Reading an antibody interface with pantothenate synthetase

A phenylalanine on a strand of pantothenate synthetase joins nearby helical leucines in a hydrophobic patch, with charged and polar residues around it. This is the site an antibody Fv is modelled against.

Target sequence: MRMLLRAIIPTDAGNARFKDGSMKEALDSVLGDMNPEAVYFYLENGRRACIMIFEMNDVSQLPAAVEPWFLSMGADVTLVPVMNGEDFEKAGPSLGATIQKYQKYM

Starting antibody: VH: QVQLQQPGAELVKPGASVKLSCKASGYTLTSSSMHWVKQRPGRGLEWIGRISPKLGNIAYNEKFKSKATLTVDKPSSTAYMALSSLTSADSAVYYCARYKMTLFGIDPYWGQGTTLTVSS VL: QAVVTQESALTTSPGETVTLTCRSSTGAVTDGHHVNWVQEKPDHLFTGLIGGTSYRQPGVPARFSGSLIGDKAALTITGGQTEDEAIYFCALRFGSLWVFGGGTKLTVL

Computed backbone of the complex, before any changes:
Amino acid sequence: MRMLLRAIIPTDAGNARFKDGSMKEALDSVLGDMNPEAVYFYLENGRRACIMIFEMNDVSQLPAAVEPWFLSMGADVTLVPVMNGEDFEKAGPSLGATIQKYQKYM
Amino acid sequence: QVQLQQPGAELVKPGASVKLSCKASGYTLTSSSMHWVKQRPGRGLEWIGRISPKLGNIAYNEKFKSKATLTVDKPSSTAYMALSSLTSADSAVYYCARYKMTLFGIDPYWGQGTTLTVSS
Amino acid sequence: QAVVTQESALTTSPGETVTLTCRSSTGAVTDGHHVNWVQEKPDHLFTGLIGGTSYRQPGVPARFSGSLIGDKAALTITGGQTEDEAIYFCALRFGSLWVFGGGTKLTVL
């Protein structure tokens, strides 16, 4: 199942990782553990942020996905299922059937 | 220094099973995905599967799903691929390859391969 | 099931620039396919050249470069040399799965 993880890193924790020189090592470790499809770094409300797209095949994988961010960065984590274009195309029949069934309430 | 040690050759009889080893050193085995690749003369490379670190995800090429089983022994830092019900079509060179994802991309490192001969 | 296609053979000369391509049956190749290029030399010697679309591996000569051109991944050898005669494979990631191309045999005459 394709997932989006968003990590918002507190300024003090991010500064500490840069100051002690461990930021790259921590990020490389998380990337190696999760093997994500895509990674982006950006600013959100003035804080360092990371978005990752990765595969989670079972709900028991949830701690292994989020705890590295909690423990290494003290991050606020959002985790949601997402679709790419191919996934959206596969959803077409189900979407069409759903629209047909429920459009009477519009 | 990254090293992936594979036995140079294995000779087995048809119908038997074999467990090919890939001993990793110079990095933590669970910090990167381990891939297995089959090469027969003139047939190019066939991806067999990978075993992902920490999350424990294993992915197989459907062609090999009933043939190959990937495992890792963390204490010995060794990845394994078991091949079952061997035939002459399984005679090939088999590589382990570490694929490490980093901020800059993918950092592959290949073992030297094991030549498997299936012969009566 | 995805099929990854490469030129079966290409011929070049020392000092010339040659471009190898890698096409996906599923559509355009993107950074999300985690393109990687490996070189096979005699005696089953495999060397990773490019990991990700354009990241040259440490120790790989600067004449090797990776890119996306149109809907394909590309490996460009700028000013090819006789020792570049080899078989070149691309591999693409599709979710949890990987697919190798058929390989391109590069001859340098």
């Amino acid at each position: 199942m394709r997932m989006l993880l968003r990590a918002i890193i507190p300024t003090d924790a991010g500064n500490a990782r840069f100051k002690d020189g461990s930021m790259k090592e921590a990020l490389d470790s998380v990337l190696g553990d999760m093997n994500p499809e895509a990674v982006y770094f950006y600013l959100e409300n003035g804080r360092r942020a990371c978005i990752m797209i990765f595969e989670m095949n079972d709900v028991s994988q949830l701690p292994a996905a989020v705890e590295p961010w909690f423990l290494s960065m003290g991050a606020d984590v959002t985790l949601v299922p997402v679709m790419n274009g191919e996934d959206f195309e596969k959803a077409g029949p189900s979407l069409g059937a759903t629209i047909q069934k429920y459009q009477k309430y519009m | 220094q990254v090293q992936l040690q594979q036995p140079g050759a294995e000779l087995v009889k048809p119908g038997a099973s074999v467990k090919l080893s890939c001993k990793a050193s110079g990095y933590t085995l669970t910090s990167s995905s381990m891939h297995w690749v089959k090469q027969r003369p003139g047939r190019g490379l066939e991806w067999i599967g990978r075993i992902s670190p920490k999350l424990g995800n294993i992915a197989y090429n459907e062609k090999f799903k009933s043939k190959a089983t990937l495992t890792v022994d963390k204490p010995s830092s060794t990845a394994y691929m078991a091949l079952s019900s061997l035939t002459s079509a399984d005679s090939a060179v088999y590589y382990c390859a570490r694929y490490k994802m980093t901020l800059f991309g993918i950092d592959p490192y290949w073992g030297q391969g094991t030549t498997l001969t299936v012969s009566s | 099931q995805a099929v990854v296609t490469q030129e079966s053979a290409l011929t070049t000369s020392p000092g010339e620039t040659v471009t190898l391509t890698c096409r996906s049956s599923t559509g355009a190749v993107t950074d999300g396919h985690h393109v990687n290029w490996v070189q096979e030399k005699p005696d089953h010697l495999f060397t990773g050249l490019i990991g990700g679309t354009s990241y040259r591996q440490p120790g790989v000569p600067a004449r090797f470069s990776g890119s996306l051109i149109g809907d394909k991944a590309a490996l460009t050898i700028t000013g090819g040399q006789t020792e570049d005669e080899a078989i070149y494979f691309c591999a693409l990631r599709f979710g949890s799965l990987w697919v190798f191309g058929g390989g391109t045999k590069l001859t340098v005459l």

Every structure and binding outcome here comes from computation, not experiment. Numbering runs sequentially along each chain, and each step starts from the current lead, the best design so far.

1. Heavy L103 in CDR-H3 lies against target K24, L27, L31 and F41, and its backbone hydrogen-bonds to D28. What does L103H do? It is predicted to impair binding, so leucine stays. The model cannot place this variant reliably, but a polar ring probably suits the hydrophobic patch poorly.

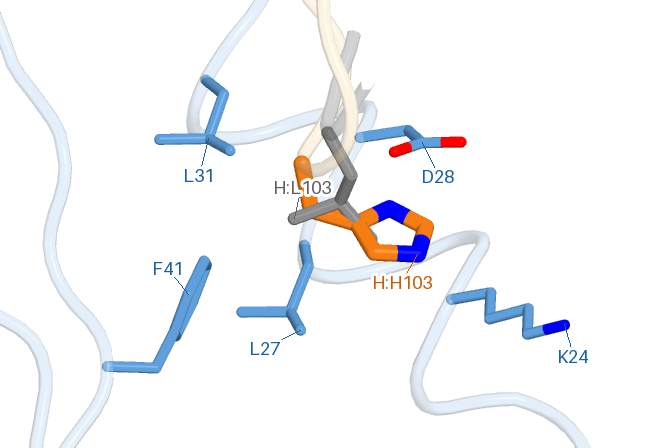
Heavy L103H, with the old side chain in gray, the new in orange, and target K24, L27, D28, L31 and F41 in blue. Dashes in these pictures mark polar contacts in a single prediction; only those that persist from model to model count as bonds in the text.

2. Heavy L55 in CDR-H2 touches target Q61 and makes a backbone hydrogen bond to it. How does L55D fare? By the model, it is far less likely to bind, and it is dropped. No dependable pose emerges. A plausible cause is the cost of burying a charge near target M34 and F54.

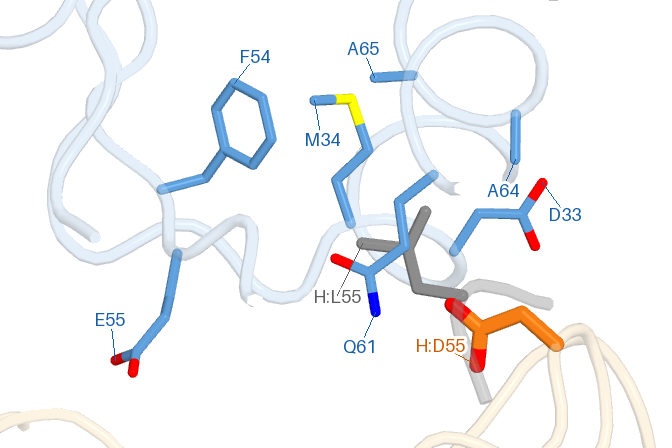
Heavy L55D, laid onto the earlier design's pose, near target M34, F54 and Q61.

3. Light G95 in CDR-L3 has no consistent target contact. What follows from G95D? Predicted binding is about the same, and glycine remains. The aspartate forms a salt bridge with target R2 but also approaches E37 and E86, so attraction and repulsion may cancel.

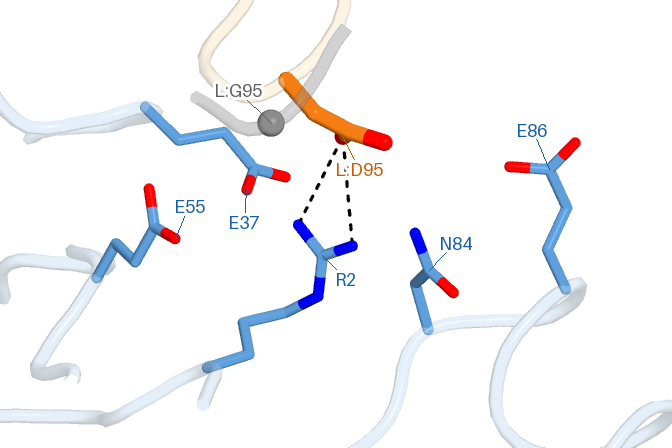
Light G95D with target R2, E37 and E86.

4. Heavy L55 rests on target Q61, while light S96 in CDR-L3 only grazes target E55. What about heavy L55I + light S96N? The pair is computed to be favorable and becomes the current lead. The isoleucine contacts target M34, F54 and Q61, with its backbone hydrogen bond now going to D33. The asparagine lies against target E55 and hydrogen-bonds to it. Heavy R50 and S52 gain contacts with target N35 and D33 respectively, while heavy N57 loses its bond to target Q61. Better hydrophobic packing and the new polar bonds could both help, and neither substitution can be credited alone.

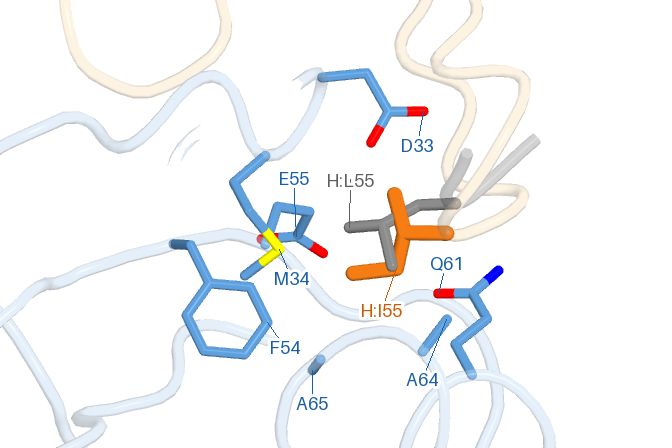
Heavy L55I among target D33, M34, F54 and Q61.

5. Light G32 in CDR-L1 is just within reach of target E37. Does G32S matter? The substitution is computed to be neutral and is not kept. Serine makes equally little contact, which suggests its hydroxyl finds no partner.

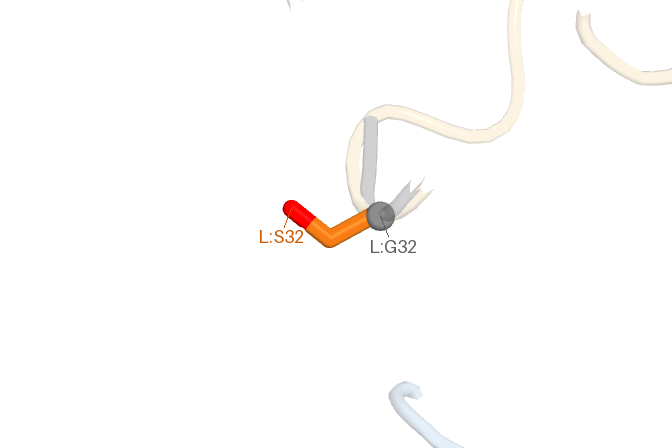
Light G32S, with no target residue close enough to draw.

6. Heavy S32 in CDR-H1 skims target G32 and D33, and heavy G56 in CDR-H2 makes a backbone hydrogen bond to target Q61. What happens with heavy S32Y+G56H? It is predicted to impair binding severely and is discarded. The pose is uncertain. Either ring might crowd a space that held a small residue, but this step cannot separate them.

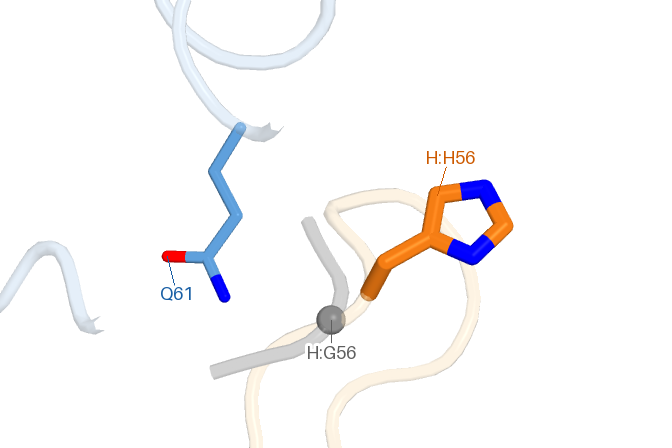
Heavy G56H beside target Q61.

7. Heavy F104 in CDR-H3 leans on target K24. How does F104E compare? It is more likely to bind, by the model, and is carried forward. The glutamate forms a salt bridge with target K24, which probably outweighs repulsion from nearby D28. Elsewhere, heavy S33 gains a hydrogen bond to target N35, and the heavy R50 and S52 contacts from step 4 disappear.

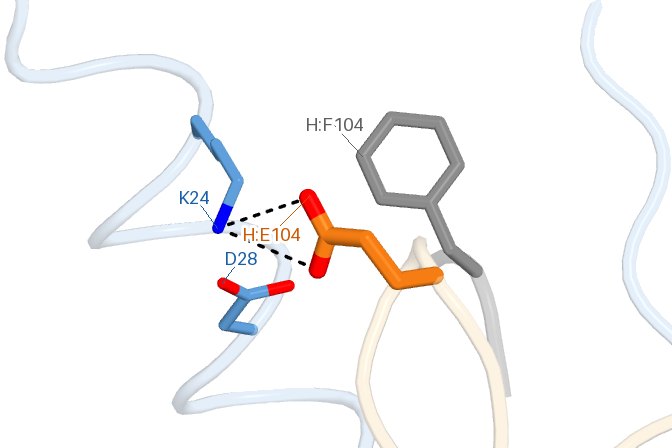
Heavy F104E with target K24 and D28.

8. Heavy K54 in CDR-H2 sits against target D33. What is the effect of K54A? It is predicted to improve binding and joins the current lead. Alanine still touches target D33, while heavy S33 loses its bond to target N35. These contacts do not explain the gain. The lysine had no salt bridge, so perhaps confining its long, charged side chain cost more than it returned.

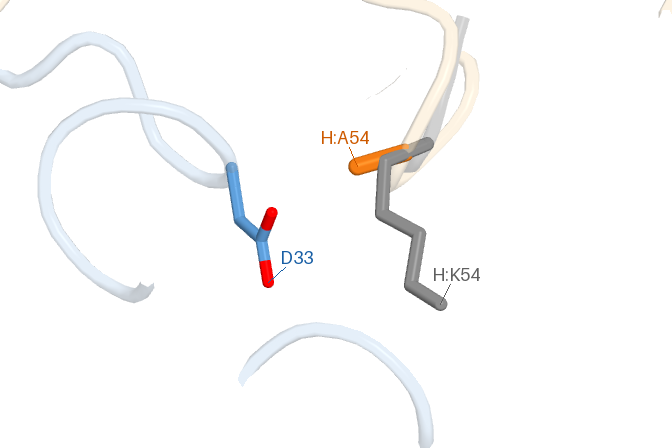
Heavy K54A next to target D33.

9. Light R93 in CDR-L3 hydrogen-bonds to the backbone of target N35 and P36 and touches E37. Where does R93H leave the design? It is less likely to bind, by the model, so arginine stays. Histidine keeps the E37 contact but loses the backbone bonds, probably because it is too short. Light H34 also stops packing against target E37, although heavy S33 regains its bond to target N35.

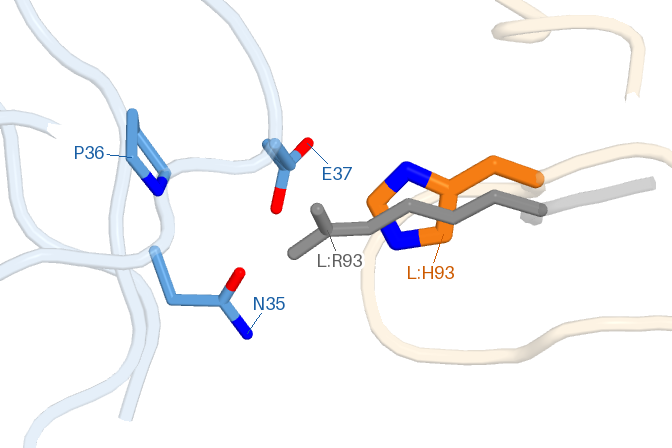
Light R93H with target N35, P36 and E37.

10. Heavy S33 in CDR-H1 now only brushes target N35. What does S33A change? Predicted binding holds level, and the current lead stands. Alanine settles against N35, and the result suggests that the serine hydroxyl contributes little here.

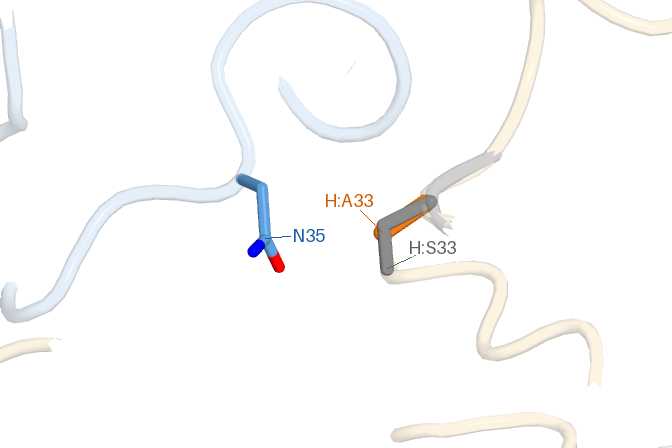
Heavy S33A beside target N35.

11. Heavy M101 in CDR-H3 spans target L31, N35 and P36. How does M101V do? It is computed to be unfavorable, and methionine is retained. Valine touches target L31 and N35 but misses P36, while heavy S33 gains a bond to N35. The shorter, branched side chain seems to lack the necessary reach.

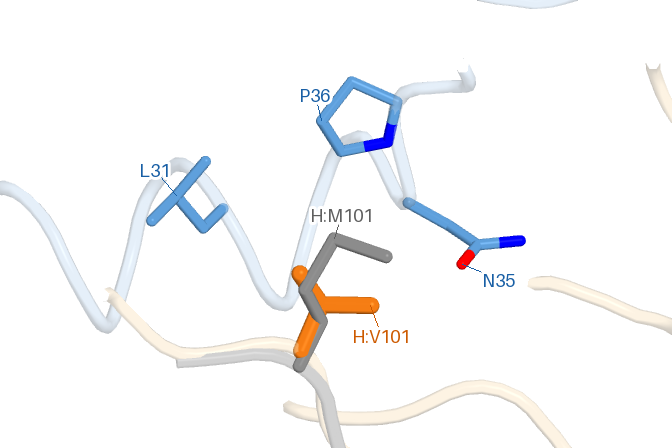
Heavy M101V with target L31, N35 and P36.

12. Heavy G56 still has its backbone bond to target Q61. What comes of G56Y? The model predicts impaired binding, so glycine stays. That bond survives, and heavy N57 gains one to target N57, but heavy I55 loses contact with target F54. A large ring may shift the loop, which would also fit step 6.

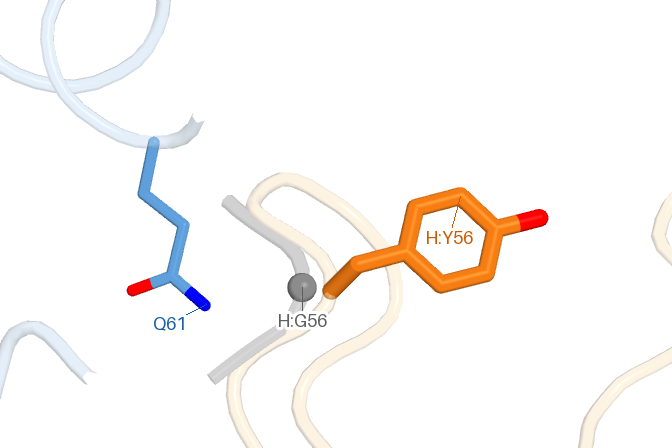
Heavy G56Y near target Q61.

13. Heavy S52 in CDR-H2 makes only glancing contact with target D33 and N35. What might S52T do? It is about as likely to bind, by the model, and is not adopted. Threonine grazes the same residues and target G32, apparently too lightly to matter.

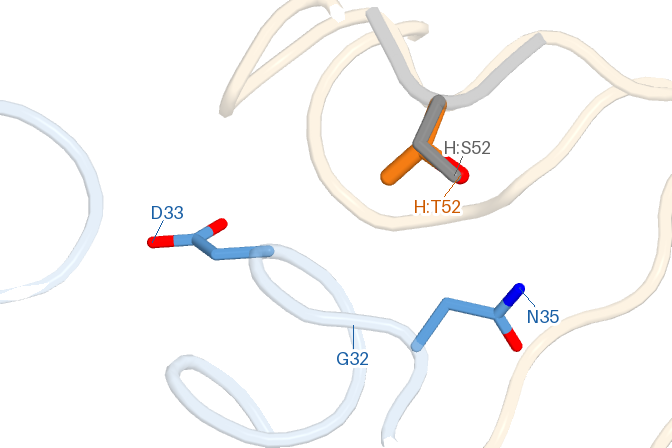
Heavy S52T with target G32, D33 and N35.

14. Heavy S31 in CDR-H1 scarcely meets target G32, while heavy M101 covers target L31, N35 and P36. How does heavy S31T+M101V turn out? The pair is computed to be unfavorable and is set aside. Threonine remains at the margin, and valine touches only target L31. Given step 11, losing methionine is the likely cause.

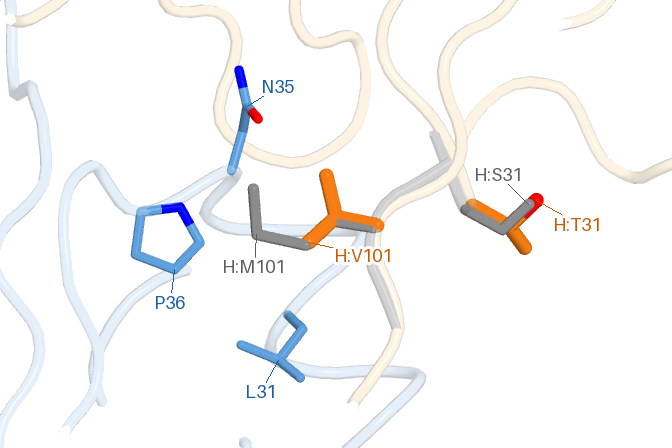
Heavy S31T+M101V with target L31, N35 and P36.

15. Heavy T102 in CDR-H3 rests against target D28, and heavy S31 skims target G32. What about heavy S31T+T102I? It is predicted to impair binding and is not kept. The new threonine brushes target G32 and D33, and isoleucine still touches D28. Heavy I55 and N57 lose their packing with target A64 and E55 respectively. A nonpolar side chain may suit the aspartate poorly, but neither substitution was tested alone.

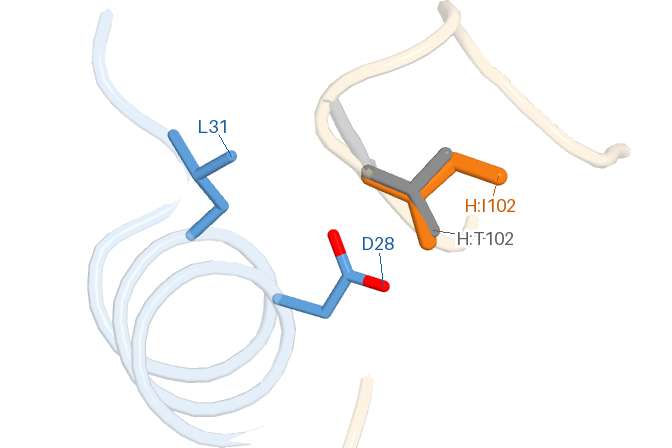
Heavy T102I with target D28 and L31.

The best design is the one from step 8, carrying heavy K54A+L55I+F104E and light S96N. By the model, it is far more likely to bind than the starting antibody, and its interface is predicted with confidence.

Final antibody: VH: QVQLQQPGAELVKPGASVKLSCKASGYTLTSSSMHWVKQRPGRGLEWIGRISPAIGNIAYNEKFKSKATLTVDKPSSTAYMALSSLTSADSAVYYCARYKMTLEGIDPYWGQGTTLTVSS VL: QAVVTQESALTTSPGETVTLTCRSSTGAVTDGHHVNWVQEKPDHLFTGLIGGTSYRQPGVPARFSGSLIGDKAALTITGGQTEDEAIYFCALRFGNLWVFGGGTKLTVL

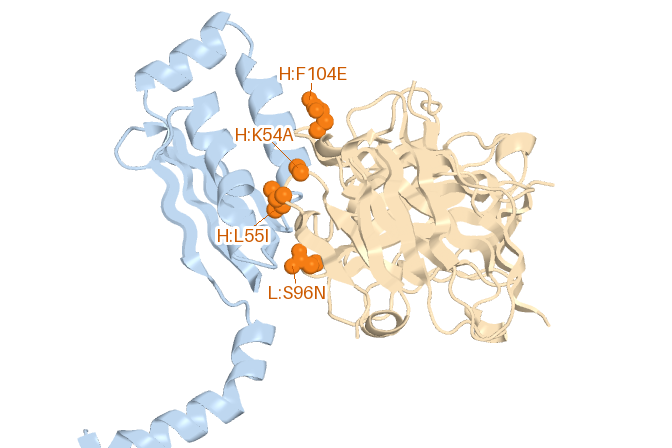
The final complex, with the target in pale blue, the antibody in pale orange, and side chains that differ from the start as orange spheres.

Against this target, the predictions favor hydrophobic contacts bordered by matched polar groups. In CDR-H3, that means leucine at heavy 103 for target L27, L31 and F41, a long methionine at heavy 101 reaching target P36, and glutamate at heavy 104 for target K24. In CDR-H2, they favor a small alanine at heavy 54, glycine at heavy 56, and a hydrophobic residue at heavy 55, where isoleucine ends up against target F54, A64 and A65. Light R93 supplies hydrogen bonds to the target loop backbone, and light N96, tested only alongside heavy I55, bonds to target E55.

The predictions argue against histidine at heavy 103, aspartate at heavy 55, rings at heavy 56, and shorter side chains at heavy 101 or light 93. Small changes at positions that hardly reach the target bring no predicted gain.